Student: The target is a bacterial DUF3846 domain-containing protein: MSHKAVLVPVGDMPRIVEVETYKDIQRYVGGNIEPCSWVFDDAPSVYVNEEGKFTCRPNRAIYATDKDAGKVTWDGKKIKEGDLLDILFGDFVCIGFDPETGEDRDISDDEIQLVIERFGSYESIDSGVIETLKIQLGAAGDRA
The starting design is a 71-residue minibinder: MNAEELRRRIESVLAKQGLPPEVVDKIRSLINIAVEMVKGAPPEEKERLARIFLVYIIGLIKLYVKYYAKQ

Predicted starting complex, target first:
Amino acid sequence: MSHKAVLVPVGDMPRIVEVETYKDIQRYVGGNIEPCSWVFDDAPSVYVNEEGKFTCRPNRAIYATDKDAGKVTWDGKKIKEGDLLDILFGDFVCIGFDPETGEDRDISDDEIQLVIERFGSYESIDSGVIETLKIQLGAAGDRA
Amino acid sequence: MNAEELRRRIESVLAKQGLPPEVVDKIRSLINIAVEMVKGAPPEEKERLARIFLVYIIGLIKLYVKYYAKQ
Repeated sequence: MSHKAVLVPVGDMPRIVEVETYKDIQRYVGGNIEPCSWVFDDAPSVYVNEEGKFTCRPNRAIYATDKDAGKVTWDGKKIKEGDLLDILFGDFVCIGFDPETGEDRDISDDEIQLVIERFGSYESIDSGVIETLKIQLGAAGDRA
Repeated sequence: MNAEELRRRIESVLAKQGLPPEVVDKIRSLINIAVEMVKGAPPEEKERLARIFLVYIIGLIKLYVKYYAKQ
């Protein structure tokens, strides 16, 4: 059974795609997937390439909203609204999640609106500085 | 956040992970480049660049930890 989802391509507008199994998500992101539950608290779920910071280009910056305020970062610092929390690398997929069953579902119209509102602008990440670092990293063959 | 704080925050995390020396050396090379880029940046850009580099390099460290945990 196929589910409606949203693909967020690098440098392009979000668009509707179909997902039948997790392997379709792997195909869209170009590798094994990793959930980013914190982006929308799984409404919708967000899936990225788990090695995206190694192998993919920067896509969208994630900034803290008012719902993130008071949470802490991985290194114990309190989050303030507007703080950069992460950069998502590569094409990524947003799909509905049913917490009662733990299964994927169609992304809802409201959830599509959230994705478009957050990721629909052509947000300019200063990828040049990140690409400088990735060139140093990639030249070493670091994943192996 | 300034360049020295950027280095300190990343080095603190890196030192705790027990990664292979060659991986540690790679990450330190990236830290050095990031620190120099922040030092050379216009004053109004320093905080933004440091934050970008922090998020990115910490993300890389997490990936290396995950990779070596599977071995």
Where do they meet?

Tutor: The binder's third helix lies across target K53, F54, W74 and strand residues around L85. Together with the second helix, it also covers a helical stretch of the target including V129, L133 and L137, while the first helix reaches target W74 and D75. All structures and outcomes here come from computational prediction, not measurement. We compare each variant with the best design so far, the parent sequence.

Student: Binder M37, in the second helix, rests on target V129. How does M37V affect affinity?

Tutor: It has no discernible effect on predicted affinity, so methionine stays. The shorter valine makes no lasting contact with the target, which suggests that this touch on V129 contributes little.

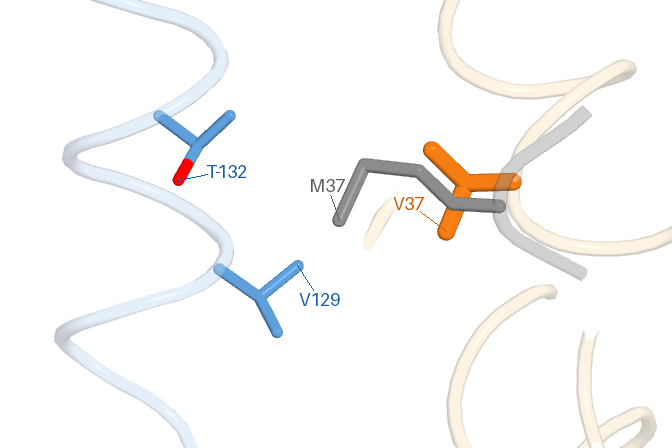
M37V beside target V129 and T132, with the old side chain gray, the new one orange and target residues blue. These views use one predicted model apiece and draw its polar contacts as dashes; a bond that most other predictions lack is treated as absent in the text.

Student: In the third helix, Y56 hydrogen-bonds to the backbone of target K53 and nestles among K53, F89, I130, L133 and K134. Would Y56W be preferred?

Tutor: No, the parent sequence is predicted to bind far better. The variant has no reliable placement on the target. Tryptophan is bulkier and lacks the hydroxyl, so it may be hard for this design to accommodate.

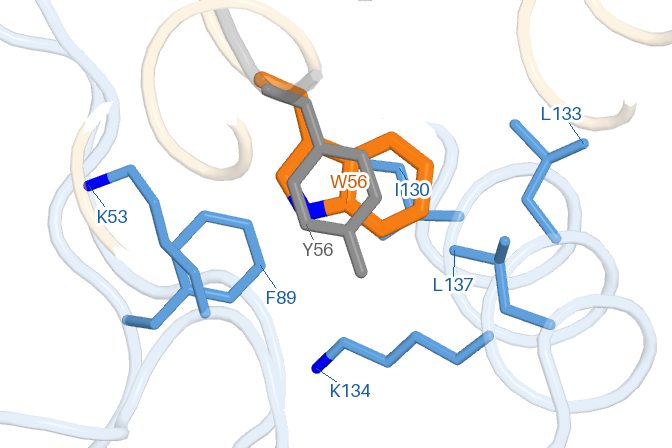
Y56W among target K53, F89, I130, L133, K134 and L137.

Student: One turn along, G59 only grazes target K53. Does G59Y hurt or help?

Tutor: It hurts predicted binding badly, leaving no convincing bound arrangement. Glycine probably lets the helix approach the target closely, with no room for a ring.

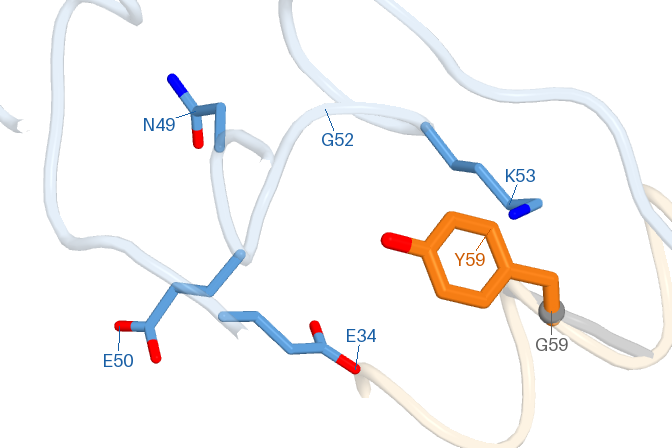
G59Y overlaid on the parent sequence's pose, near target E34, E50, G52 and K53.

Student: Is G59Q, at that same spot beside target K53, a neutral swap?

Tutor: No, it is predicted to be highly detrimental. Even flexible glutamine gives no dependable complex, supporting the idea that space is tight. A residue with few contacts can still matter by being small.

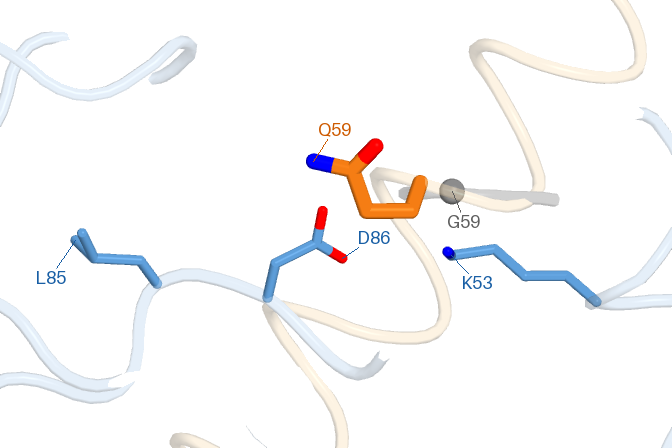
G59Q with target K53, L85 and D86.

Student: Also in the third helix, L60 touches target K53, F54 and L137, while K70 has no steady partner. What does L60P/K70Y do to affinity?

Tutor: Predicted affinity falls sharply, and the binder's placement becomes uncertain. Proline is the likelier culprit, since it disrupts helices and removes leucine's hydrophobic reach, but this variant cannot separate the swaps.

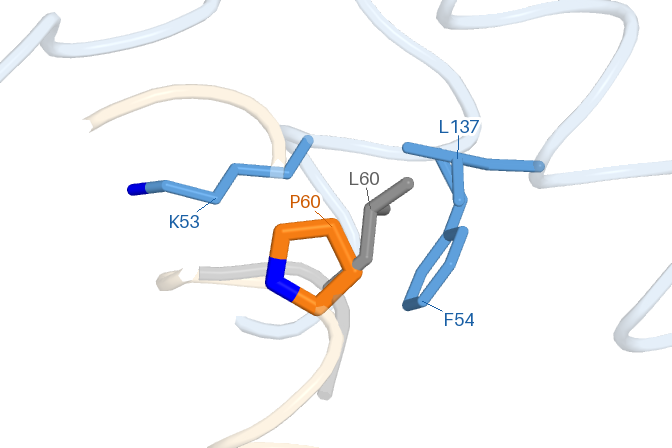
L60P with target K53, F54 and L137.

Student: K26, in the second helix, leans on target A140. Would K26T engage the target better?

Tutor: No, the parent sequence is expected to bind much better. No trustworthy pose emerges. Threonine is shorter, uncharged and less suited to helices, though the modest A140 contact hardly explains so large a loss.

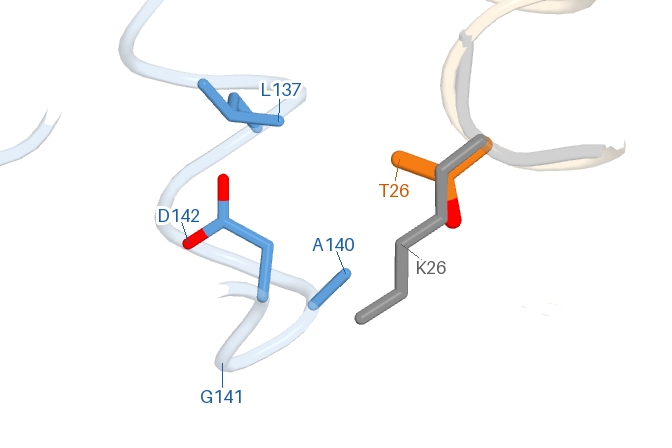
K26T overlaid on the parent sequence's pose, near target L137, A140, G141 and D142.

Student: Nearby, L30 sits against target L133, Q136 and L137. Say whether L30K hurts or helps.

Tutor: It hurts modelled binding greatly, and the variant finds no clear seat. Lysine would put a charge against a largely hydrophobic patch, where shedding water is probably costly.

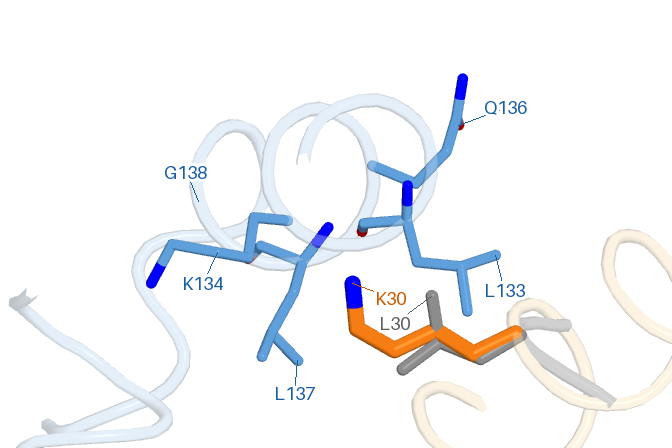
L30K overlaid on the parent sequence's pose, near target L133, K134, Q136 and L137.

Student: K66, late in the third helix, forms a salt bridge with target E34. Is K66L neutral for binding?

Tutor: No, it is predicted to be detrimental. Leucine cannot pair with the acid and finds no other steady contact, so the lost salt bridge is the likely cost.

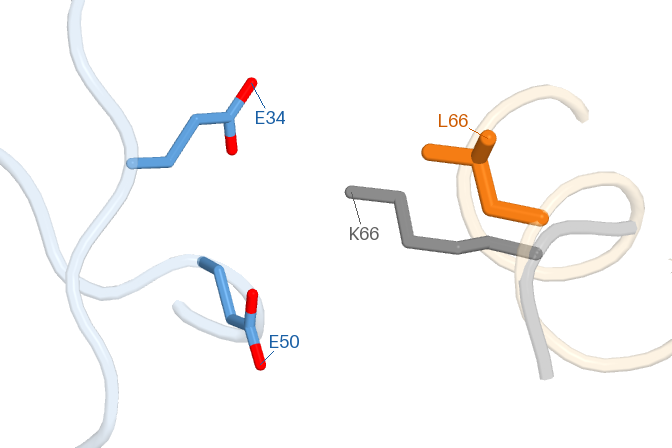
K66L with target E34 and E50.

Student: Binder K26 touches target A140, and binder I57 touches target L133. Evaluate the effect of K26N/I57T.

Tutor: Computed affinity decreases, so the starting design remains the parent sequence. Asparagine still meets A140, but threonine loses L133, and binder L30 loses target L137. Thinner hydrophobic packing may be responsible, though the missing lysine could also contribute.

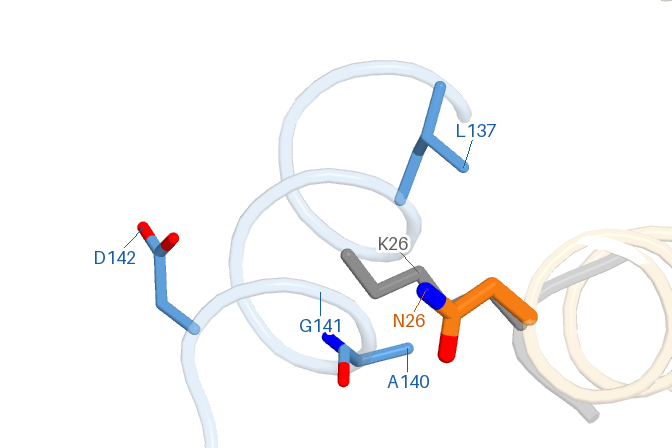
K26N with target L137, A140, G141 and D142.

Student: I58, in the third helix, lies against target W74. Would I58F be preferred?

Tutor: Yes, it is predicted to bind better and becomes the parent sequence. Phenylalanine contacts both W74 and D75 of the target. Binder Q17 and I61 now reach W74 too, and binder V13 reaches D75. The broad aromatic ring seems to organize a snugger cluster around the target's tryptophan loop.

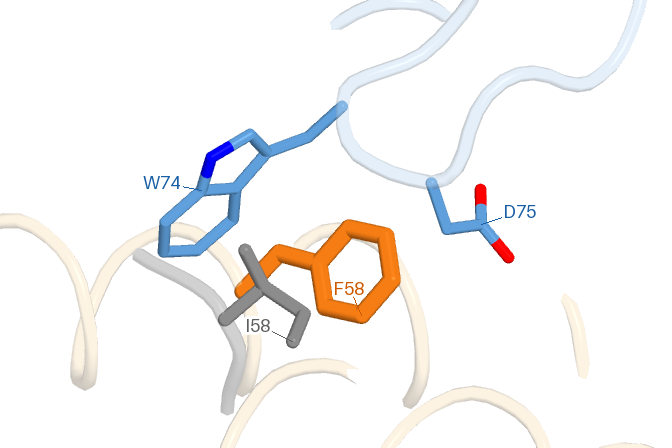
I58F with target W74 and D75.

Student: Back to L30, which starts out against target L133, Q136 and L137. Does L30F help or hurt?

Tutor: Neither: predicted binding is about the same, and leucine stays. Of those partners, phenylalanine keeps only L137. Considering L30K as well, hydrophobic character may matter more here than exact shape.

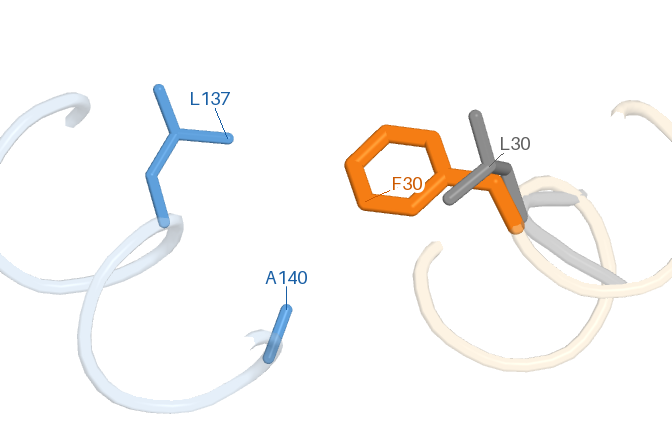
L30F near target L137 and A140, with the old binder overlaid on the new pose.

Student: In the parent sequence, third-helix L63 rests on target F54. Is L63I a neutral change?

Tutor: No, it is predicted to be beneficial, and it carries forward with I58F. Isoleucine touches the same F54, so the contacts do not explain the gain. Branching nearer the backbone may simply fit that ring better.

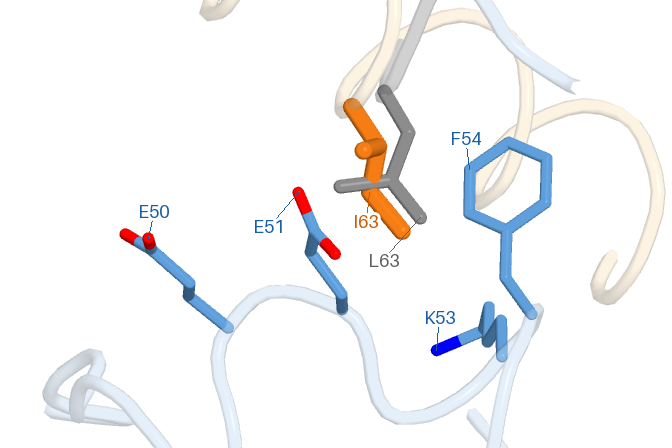
L63I with target E50, E51, K53 and F54.

Student: Binder K26 now touches target A140 and G141 and hydrogen-bonds to the backbone of D142. How does K26H affect affinity?

Tutor: Expected affinity drops steeply, with no well-defined complex. Histidine is shorter and mostly uncharged, so it probably cannot reach and bond to that target loop as lysine does. That would fit K26T too.

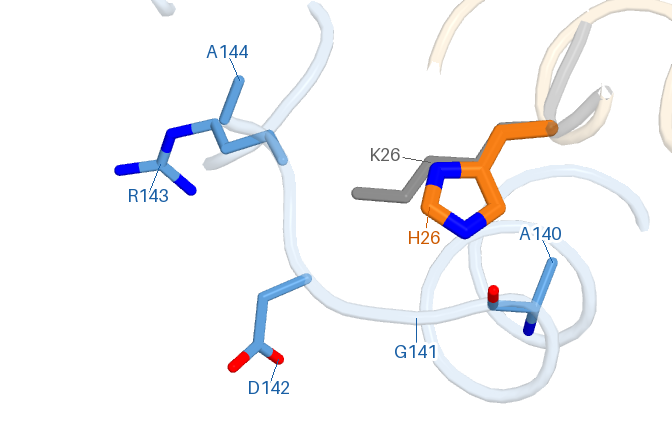
K26H overlaid on the parent sequence's pose, near target A140 through A144.

Student: Binder I63 contacts target F54. Would I63M be preferred over the parent sequence?

Tutor: No, the parent sequence binds better in the prediction. Methionine keeps F54 and adds target E51, but binder K26 loses target G141 and D142, and binder A34 loses target L133. The longer side chain may shift the binder, trading a local contact for distant ones.

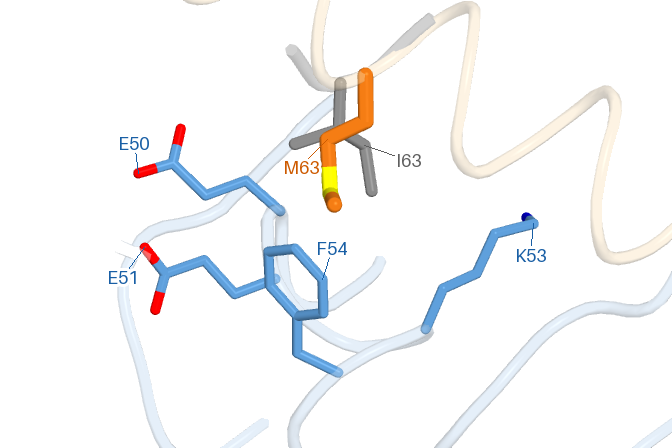
I63M with target E50, E51, K53 and F54.

Student: Toward opposite ends of the third helix, R51 just brushes target L84 and K70 scarcely reaches target E50. Does R51S/K70R hurt or help?

Tutor: It helps predicted binding, and both swaps join the parent sequence. Serine settles against L84, and arginine forms a salt bridge with E50. Binder V55 also gains target I87, and binder Y56 gains target K134. A small residue at 51 may let the helix sit closer while arginine secures its far end, but neither swap can be credited alone.

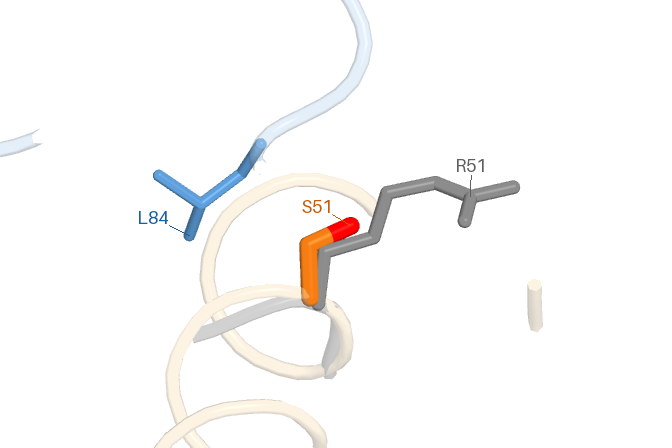
R51S with target L84.

Student: Binder Y56 has its backbone bond to target K53 and its packing with K53, F89, I130, L133 and K134. Binder F58 covers target W74 and D75. Is Y56W/F58R neutral?

Tutor: No, it is detrimental to modelled binding. Tryptophan keeps tyrosine's partners, including the hydrogen bond, so it can be accommodated in this background. Arginine keeps W74 but loses D75. Binder V13 and Q17 also let go of that loop, and binder L30 loses target Q136. A loosened cluster around W74 is a plausible cause, but Y56W's earlier result means it may share the blame.

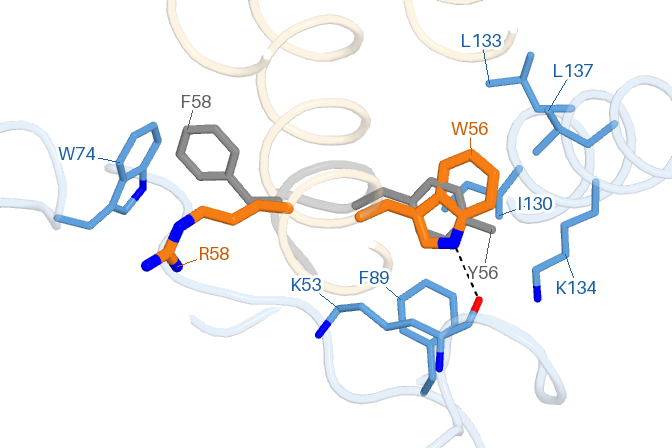
Y56W/F58R with target K53, W74, F89, I130, L133, K134 and L137.

Student: Binder Y56 has those same partners, and binder I63 now meets target E51 and F54. Evaluate Y56L/I63A.

Tutor: Predicted affinity decreases greatly. Leucine touches target I87, F89 and L133 but cannot make the hydrogen bond, and alanine keeps only F54. Binder I33, S51 and I52 also lose target L133, L84 and I130, respectively. Shrinking both side chains probably leaves the interface underfilled, though their shares are unknown.

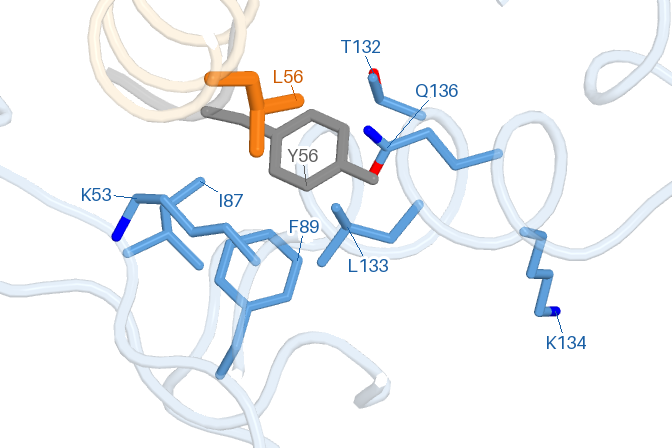
Y56L with target K53, I87, F89, L133 and K134.

Student: Which design comes out best overall?

Tutor: The one carrying R51S/I58F/L63I/K70R, predicted to bind far better than the start and with a confidently modelled interface: MNAEELRRRIESVLAKQGLPPEVVDKIRSLINIAVEMVKGAPPEEKERLASIFLVYIFGLIKIYVKYYARQ

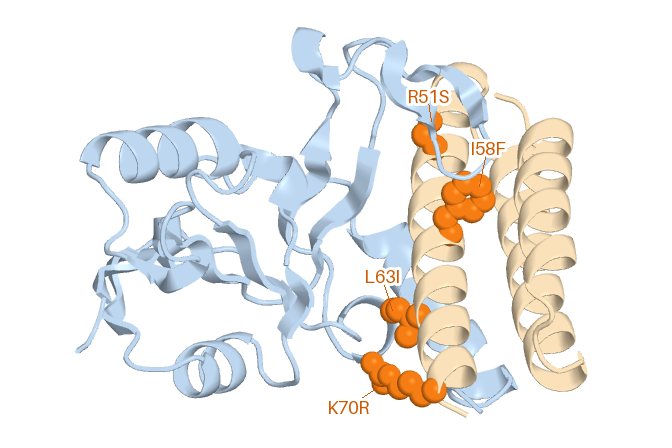
The final complex, with the target pale blue, the binder pale orange and the R51S/I58F/L63I/K70R side chains as orange spheres.

Student: So what does this target want from a binder?

Tutor: The predictions favor a closely fitted third helix. At its center, binder Y56 packs between target F89 and the L133 helix while bonding to the K53 backbone, and glycine at 59 seems to allow close approach. They favor aromatic F58 against target W74, L60 and I63 against target F54, and a hydrophobic residue at 30 against target L137. Around the edge, they favor long, positive side chains: K26 for the backbone of target D142, K66 for target E34, and R70 for target E50, the last supported only together with small S51.

They disfavor tyrosine or glutamine at binder position 59, lysine at 30, methionine at 63, and replacing K26 or K66. Every variant replacing Y56 also fares worse, as do the paired swaps that bring proline to 60, threonine to 57 or arginine to 58.